The target is an acylphosphatase from Pseudomonadota, a small enzyme that hydrolyses acyl phosphates. The site spans two of its helices and the neighbouring loops.

Target sequence: MEPRKTMRVIVEGRVQGVWFRGWTVEAANAHGLDGWVRNLSDGRVEAVFSGPAERVDRMVQACRAGPPAADVKRVSAEPWAEHPGHGFHQRPTV

The starting binder has three helices: MSRLERERAELKRLSEEVVAYYERIARASGGRVPEKTEAAYLYARAIIRNPDELTDEKEIRRVRKALRRTIVEHKRELAEARNQ

The predicted pose of the binder on its target:
């Protein structure tokens, strides 16, 4: 059985207003991950990625590079105890 | 057609062009594409799936510029892949 993990990720930089969340949904689905992504009212993006540990790590690395138009300055990741449920979705801004 | 609608149509057209170049690069390189090129492909798909996500014209123009730059980069990548 592949080891699995759930990580909470915070992304800082020019990451809102650039389709970052839409890109994250596409990328997480390509890696076969469950979780969610949302904007924070302070300008950051927050995500939870859950699935095979190697694929979660690859997804975090993808966030560091980011899509075109984005300018990612920092990615912070920490273990997260809550499982996000099935599928990968956008959530409302908080 | 409003200005916002014209800008959104242009984003979708450019995103479709990014996808088309991605497919040509992948074919020419035997499926091995740089991480940045893969990220651009997934980004273009996100825009095509929901081209109306943004309503701020300044934000839309920034994305349009990024897509145009990506297309220029993809043209060079394709030419390089064909010369290998």
């Amino acid at each position: 059985m592949e080891p699995r993990k759930t990580m909470r990720v915070i992304v800082e930089g020019r990451v809102q207003g650039v389709w970052f969340r839409g890109w994250t949904v596409e990328a997480a689905n390509a890696h076969g991950l469950d979780g969610w992504v949302r904007n924070l009212s302070d300008g950051r993006v927050e995500a939870v990625f859950s699935g095979p540990a190697e694929r979660v790590d690859r997804m975090v690395q993808a966030c560091r590079a980011g899509p075109p138009a984005a300018d990612v300055k920092r990615v912070s990741a920490e273990p997260w105890a809550e499982h996000p449920g099935h599928g990968f979705h956008q959530r409302p801004t908080v | 057609m409003s200005r916002l609608e014209r800008e959104r149509a242009e984003l979708k057209r450019l995103s479709e062009e990014v996808v088309a170049y991605y497919e040509r690069i992948a074919r020419a390189s035997g499926g091995r594409v740089p991480e940045k090129t893969e990220a651009a492909y997934l980004y273009a798909r996100a825009i095509i799936r929901n081209p109306d996500e943004l309503t701020d014209e300044k934000e839309i123009r920034r994305v349009r510029k990024a897509l145009r730059r990506t297309i220029v980069e993809h043209k060079r990548e394709l030419a390089e892949a064909r010369n290998q």

Every structure here, and every gain, loss or tie, is computed rather than measured. All replacements are in the binder, and each mutant is built from and compared with the best design so far.

Is isoleucine 47 to tyrosine with leucine 54 to lysine neutral for binding?

Prediction: No, it is highly detrimental. Both original side chains pack against target Trp19, and Leu54 also meets target Gly17. Extra bulk or charge may disrupt this nonpolar patch, but the mutant has no reliable pose to examine.

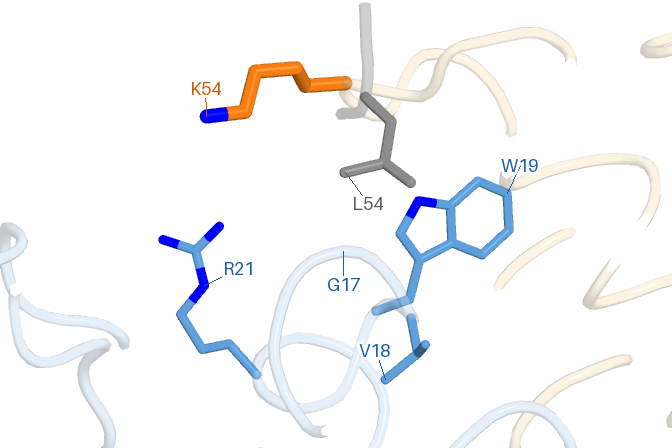
Leucine 54 to lysine near target Gly17, Val18, Trp19 and Arg21, with the old side chain gray, the new orange and the target blue. Dashes in these pictures mark polar contacts in a single prediction; the discussion ignores those that don't recur across predictions.

Does proline 51 to lysine with leucine 54 to tryptophan weaken binding?

Prediction: Yes, it does. Binder Trp54 keeps target Trp19 but loses Gly17, while Lys51 lacks proline's faint touch on Trp19. The large ring may fit the binder's loop poorly.

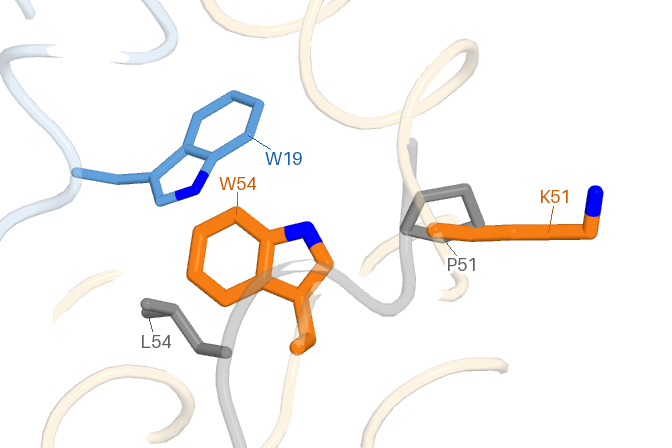
Leucine 54 to tryptophan and proline 51 to lysine near target Trp19, with the old binder overlaid on the new pose.

How is binding affected by lysine 65 to alanine with alanine 66 to glycine?

Prediction: Very negatively. Position 65 has no lasting target contact either way. Glycine removes the methyl group resting on target Pro68 and Ala69, and may also loosen the binder's helix.

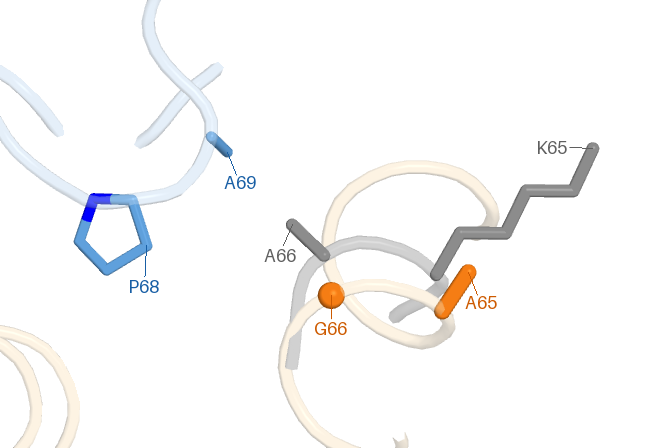
Alanine 66 to glycine and lysine 65 to alanine near target Pro68 and Ala69.

Is it true that proline 51 to leucine with glutamate 59 to aspartate gives poorer binding?

Prediction: Yes, far poorer. Binder Leu51 makes no steady contact, and Asp59, perhaps too short, only grazes target Gly17, where glutamate packs. Binder Glu53 also loses its hold on target Trp19.

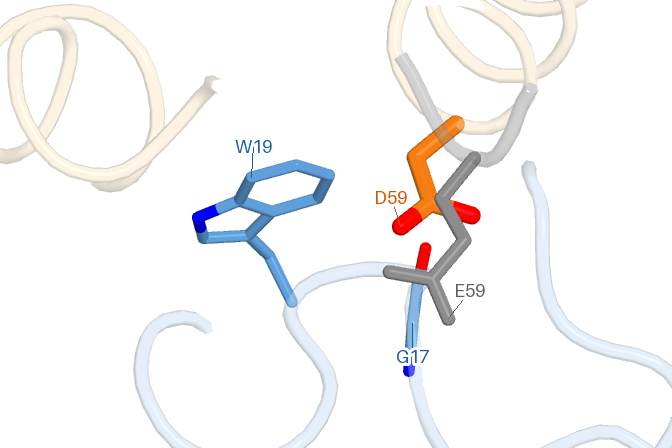
Glutamate 59 to aspartate near target Gly17 and Trp19.

Does arginine 8 to glutamine with arginine 49 to lysine hurt or help binding?

Prediction: It helps. Binder Lys49 keeps arginine's salt bridge to target Glu26 and adds packing against it, a plausible source of the gain. Position 8 has no steady target contact, though its role is not tested separately. Both replacements carry forward.

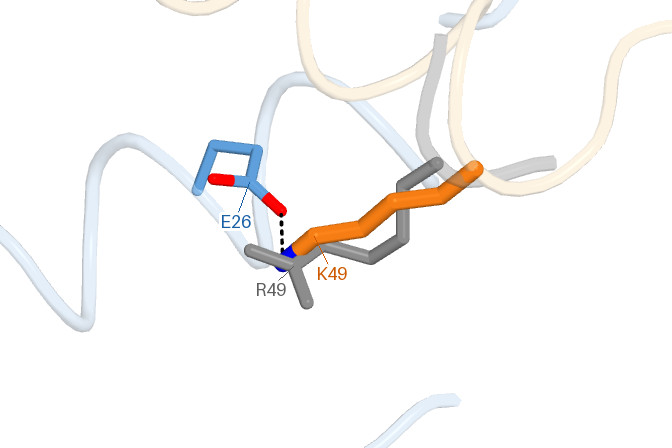
Arginine 49 to lysine beside target Glu26.

Is the mutant with isoleucine 47 to methionine and proline 51 to valine the better binder?

Prediction: No, it is worse. Binder Met47 still packs on target Trp19, while Val51 loses proline's slight contact. Flexible methionine may support the ring less firmly than branched isoleucine.

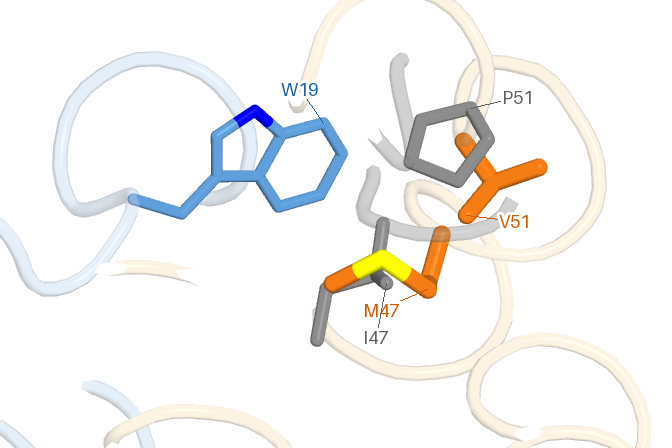
Isoleucine 47 to methionine and proline 51 to valine near target Trp19.

Is lysine 49 to aspartate with arginine 62 to glutamate a neutral change?

Prediction: Yes, roughly neutral. Binder Asp49 trades the salt bridge to target Glu26 for a like-charge encounter. Binder Glu62 does the reverse, forming a salt bridge with target Arg14. The effects may cancel.

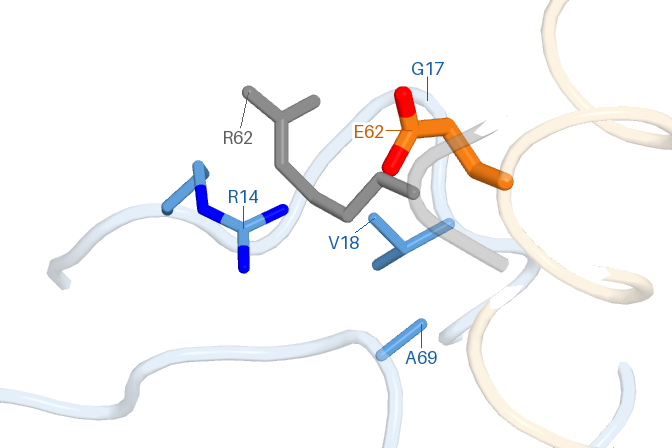
Arginine 62 to glutamate near target Arg14, Gly17, Val18 and Ala69.

Does leucine 11 to lysine with proline 51 to valine weaken binding?

Prediction: Yes, it does. Neither new side chain keeps its predecessor's contact with target Trp19. Lost nonpolar packing could matter, but Val51 appears in an earlier weaker mutant, so Lys11 cannot be singled out.

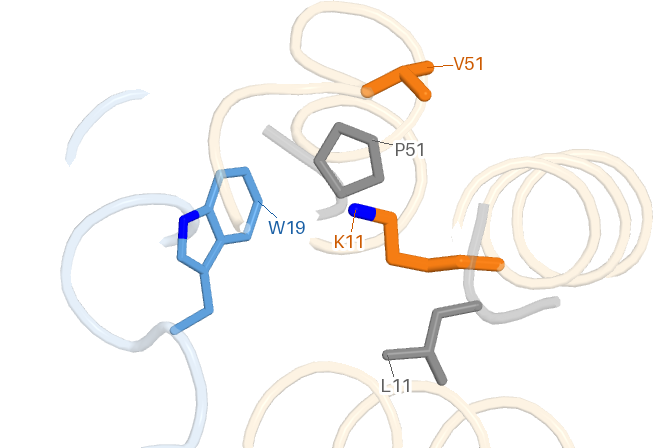
Leucine 11 to lysine and proline 51 to valine near target Trp19.

How is binding affected by isoleucine 47 to leucine with proline 51 to aspartate?

Prediction: Negatively. Binder Leu47 still packs against target Trp19, whereas Asp51 makes no lasting contact. Side-chain shape or loop geometry may matter, but the contacts do not settle it.

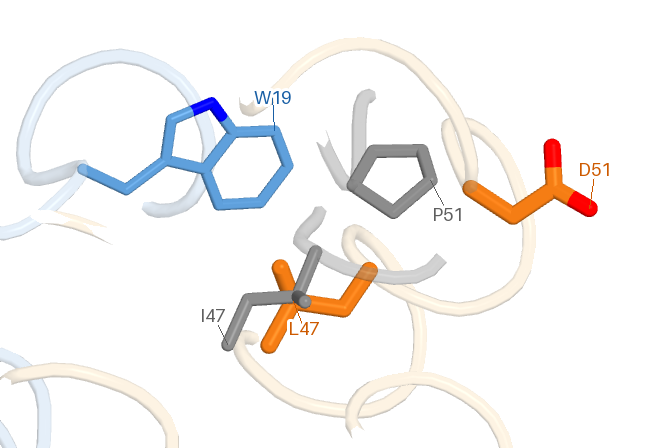
Isoleucine 47 to leucine and proline 51 to aspartate near target Trp19.

Is it true that arginine 45 to histidine with glutamate 59 to tryptophan gives poorer binding?

Prediction: Yes, much poorer. Binder His45, shorter and mostly uncharged, loses the salt bridge to target Glu26 and hardly reaches it. Binder Trp59 packs on target Val18 instead of Gly17, possibly crowding that loop.

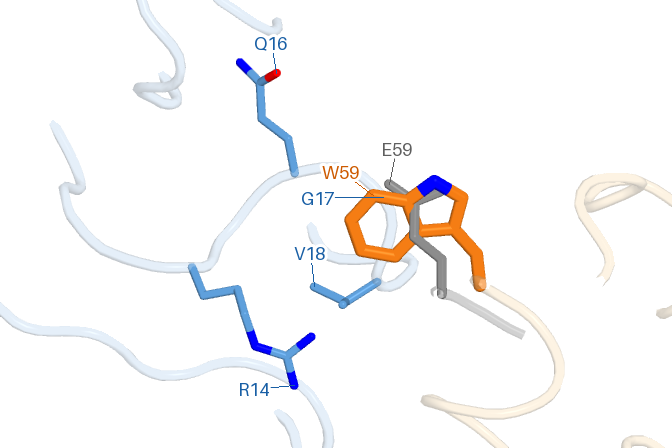
Glutamate 59 to tryptophan near target Arg14, Gln16, Gly17 and Val18.

Does isoleucine 47 to methionine with glutamate 53 to tyrosine hurt or help binding?

Prediction: It hurts greatly. Both new residues pack on target Trp19. Tyr53 gains a hydrogen bond to target Gln90 but gives up glutamate's hydrogen bond to Trp19 and salt bridge to target Arg21. Since the earlier Met47 mutant suffers less, tyrosine may add to the cost.

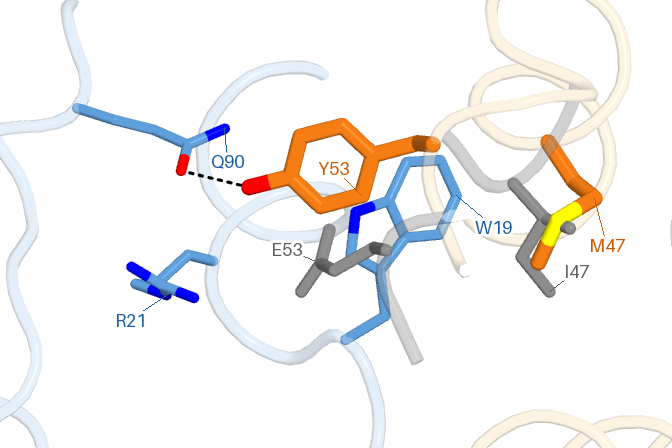
Glutamate 53 to tyrosine and isoleucine 47 to methionine near target Trp19, Arg21 and Gln90.

Is the mutant with glutamate 53 to leucine and valine 63 to phenylalanine the better binder?

Prediction: No, it is far worse. Both original residues pack on target Trp19. Leucine cannot make glutamate's polar contacts and phenylalanine may overfill valine's space, but no dependable pose emerges to check either idea.

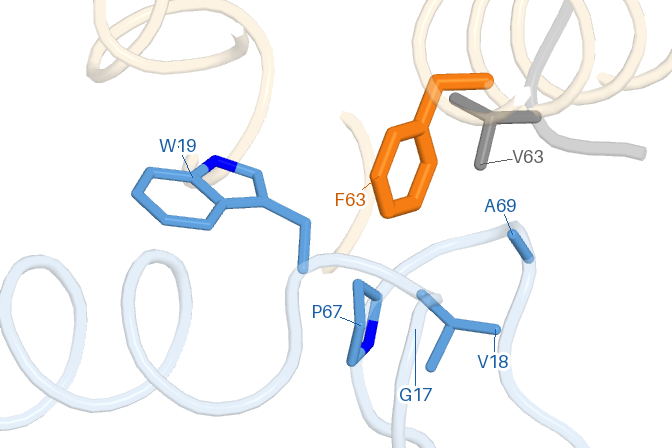
Valine 63 to phenylalanine near target Gly17, Val18, Trp19, Pro67 and Ala69.

Is glutamate 53 to glutamine with leucine 54 to isoleucine neutral for binding?

Prediction: Yes, about neutral. Both still pack on target Trp19, although the hydrogen bond to it, the salt bridge to target Arg21 and the contact with target Gly17 disappear. Retaining size and polarity may matter more than those particular contacts.

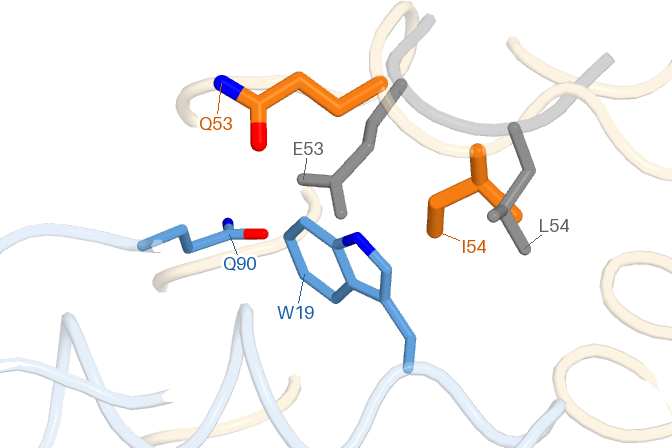
Glutamate 53 to glutamine and leucine 54 to isoleucine near target Trp19 and Gln90, with the old binder overlaid on the new pose.

Does proline 51 to tyrosine with threonine 70 to lysine weaken binding?

Prediction: No, binding looks essentially unaffected. Binder Tyr51 makes no steady contact, while the longer Lys70 packs on target Pro68, which threonine only brushes. Either proline is dispensable or the new packing offsets its loss.

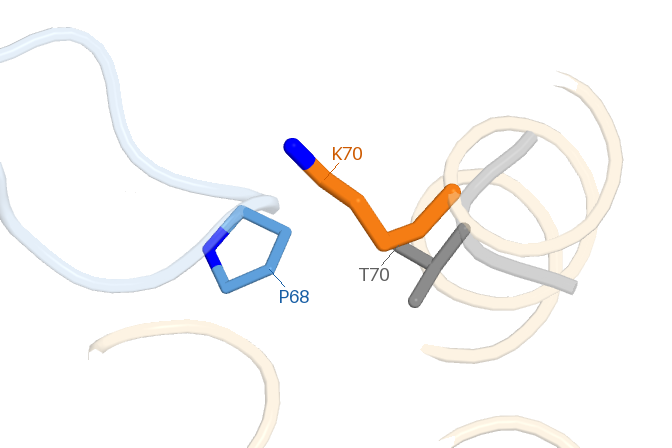
Threonine 70 to lysine beside target Pro68.

How is binding affected by leucine 42 to histidine with asparagine 50 to histidine?

Prediction: Positively. Binder His42 keeps target Ala27 but releases Glu26 and Ala30. Binder His50 swaps a backbone hydrogen bond to target Trp19 for packing, which may suit that broad ring. Binder Ala39 and Ala40 gain contacts with target Trp23 and Pro68 respectively, but they do so in weaker mutants too. Both replacements carry forward, and neither can claim the credit alone.

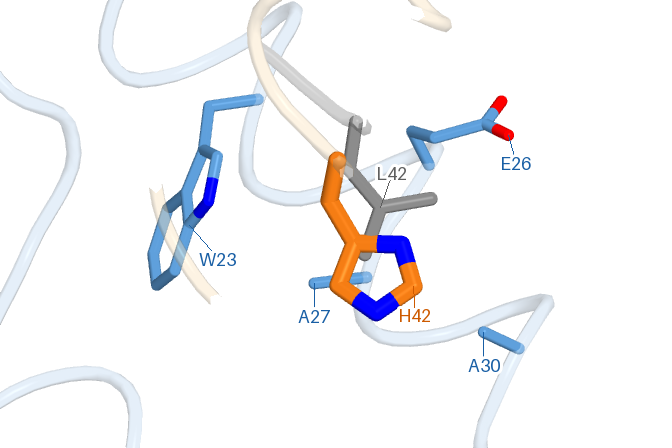
Leucine 42 to histidine near target Trp23, Glu26, Ala27 and Ala30.

Is it true that histidine 42 to glycine with alanine 66 to methionine gives poorer binding?

Prediction: Yes, far poorer. Binder Gly42 loses target Ala27 and merely skims Glu26, while Met66 keeps target Pro68 but loses Ala69. The pose shifts, and binder Ala39 and Ala40 lose their contacts. A gap at one position and excess bulk at the other may unseat the helices.

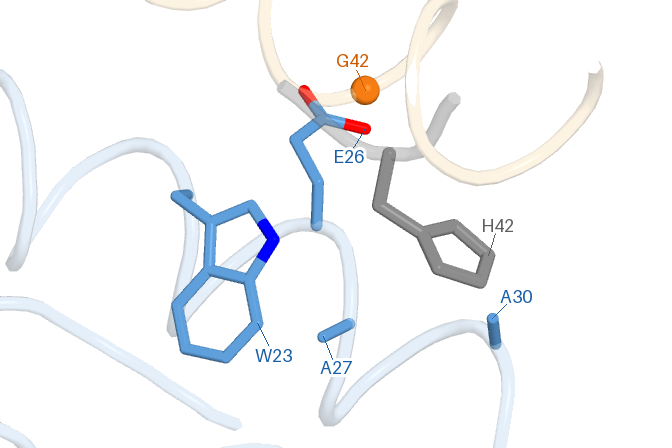
Histidine 42 to glycine near target Trp23, Glu26, Ala27 and Ala30.

The best design overall combines arginine 8 to glutamine, leucine 42 to histidine, arginine 49 to lysine and asparagine 50 to histidine. It is predicted to bind far better than the start, with a confidently modelled interface.

Final sequence: MSRLEREQAELKRLSEEVVAYYERIARASGGRVPEKTEAAYHYARAIIKHPDELTDEKEIRRVRKALRRTIVEHKRELAEARNQ

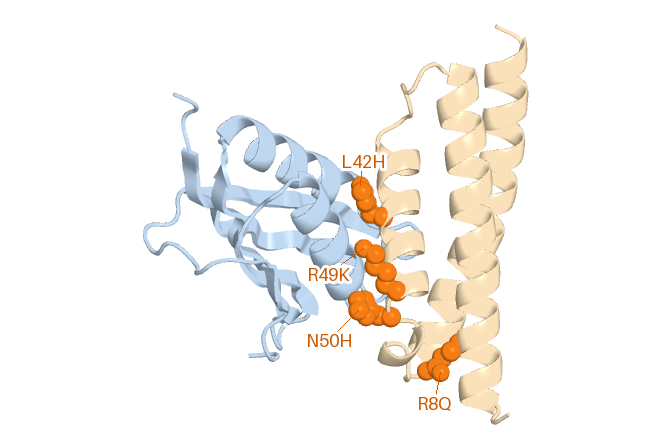
The final complex, with the target pale blue, the binder pale orange and side chains that differ from the start as orange spheres.

What does this target want from a binder?

The predictions favor close packing around target Trp19, supplied by binder Ala46, Ile47, His50, Glu53 and Leu54. They favor isoleucine at 47, a polar side chain of glutamate's size at 53, and leucine or isoleucine at 54. Binder Tyr43, never replaced, spans target Trp19, Trp23 and Pro67 to Ala69 and hydrogen-bonds to the backbone of target Val18.

Around this core, they favor binder Glu59 reaching the backbone of target Val18 and Trp19, small Ala66 against target Pro68 and Ala69, His42 against target Ala27, and long, positive Arg45 and Lys49 beside target Glu26.

Mutants with glycine at binder positions 42 or 66, or bulkier residues at 47, 53, 54, 59, 63 or 66, are predicted to fare poorly. Because replacements come in pairs, these cautions apply most firmly to the combinations tried.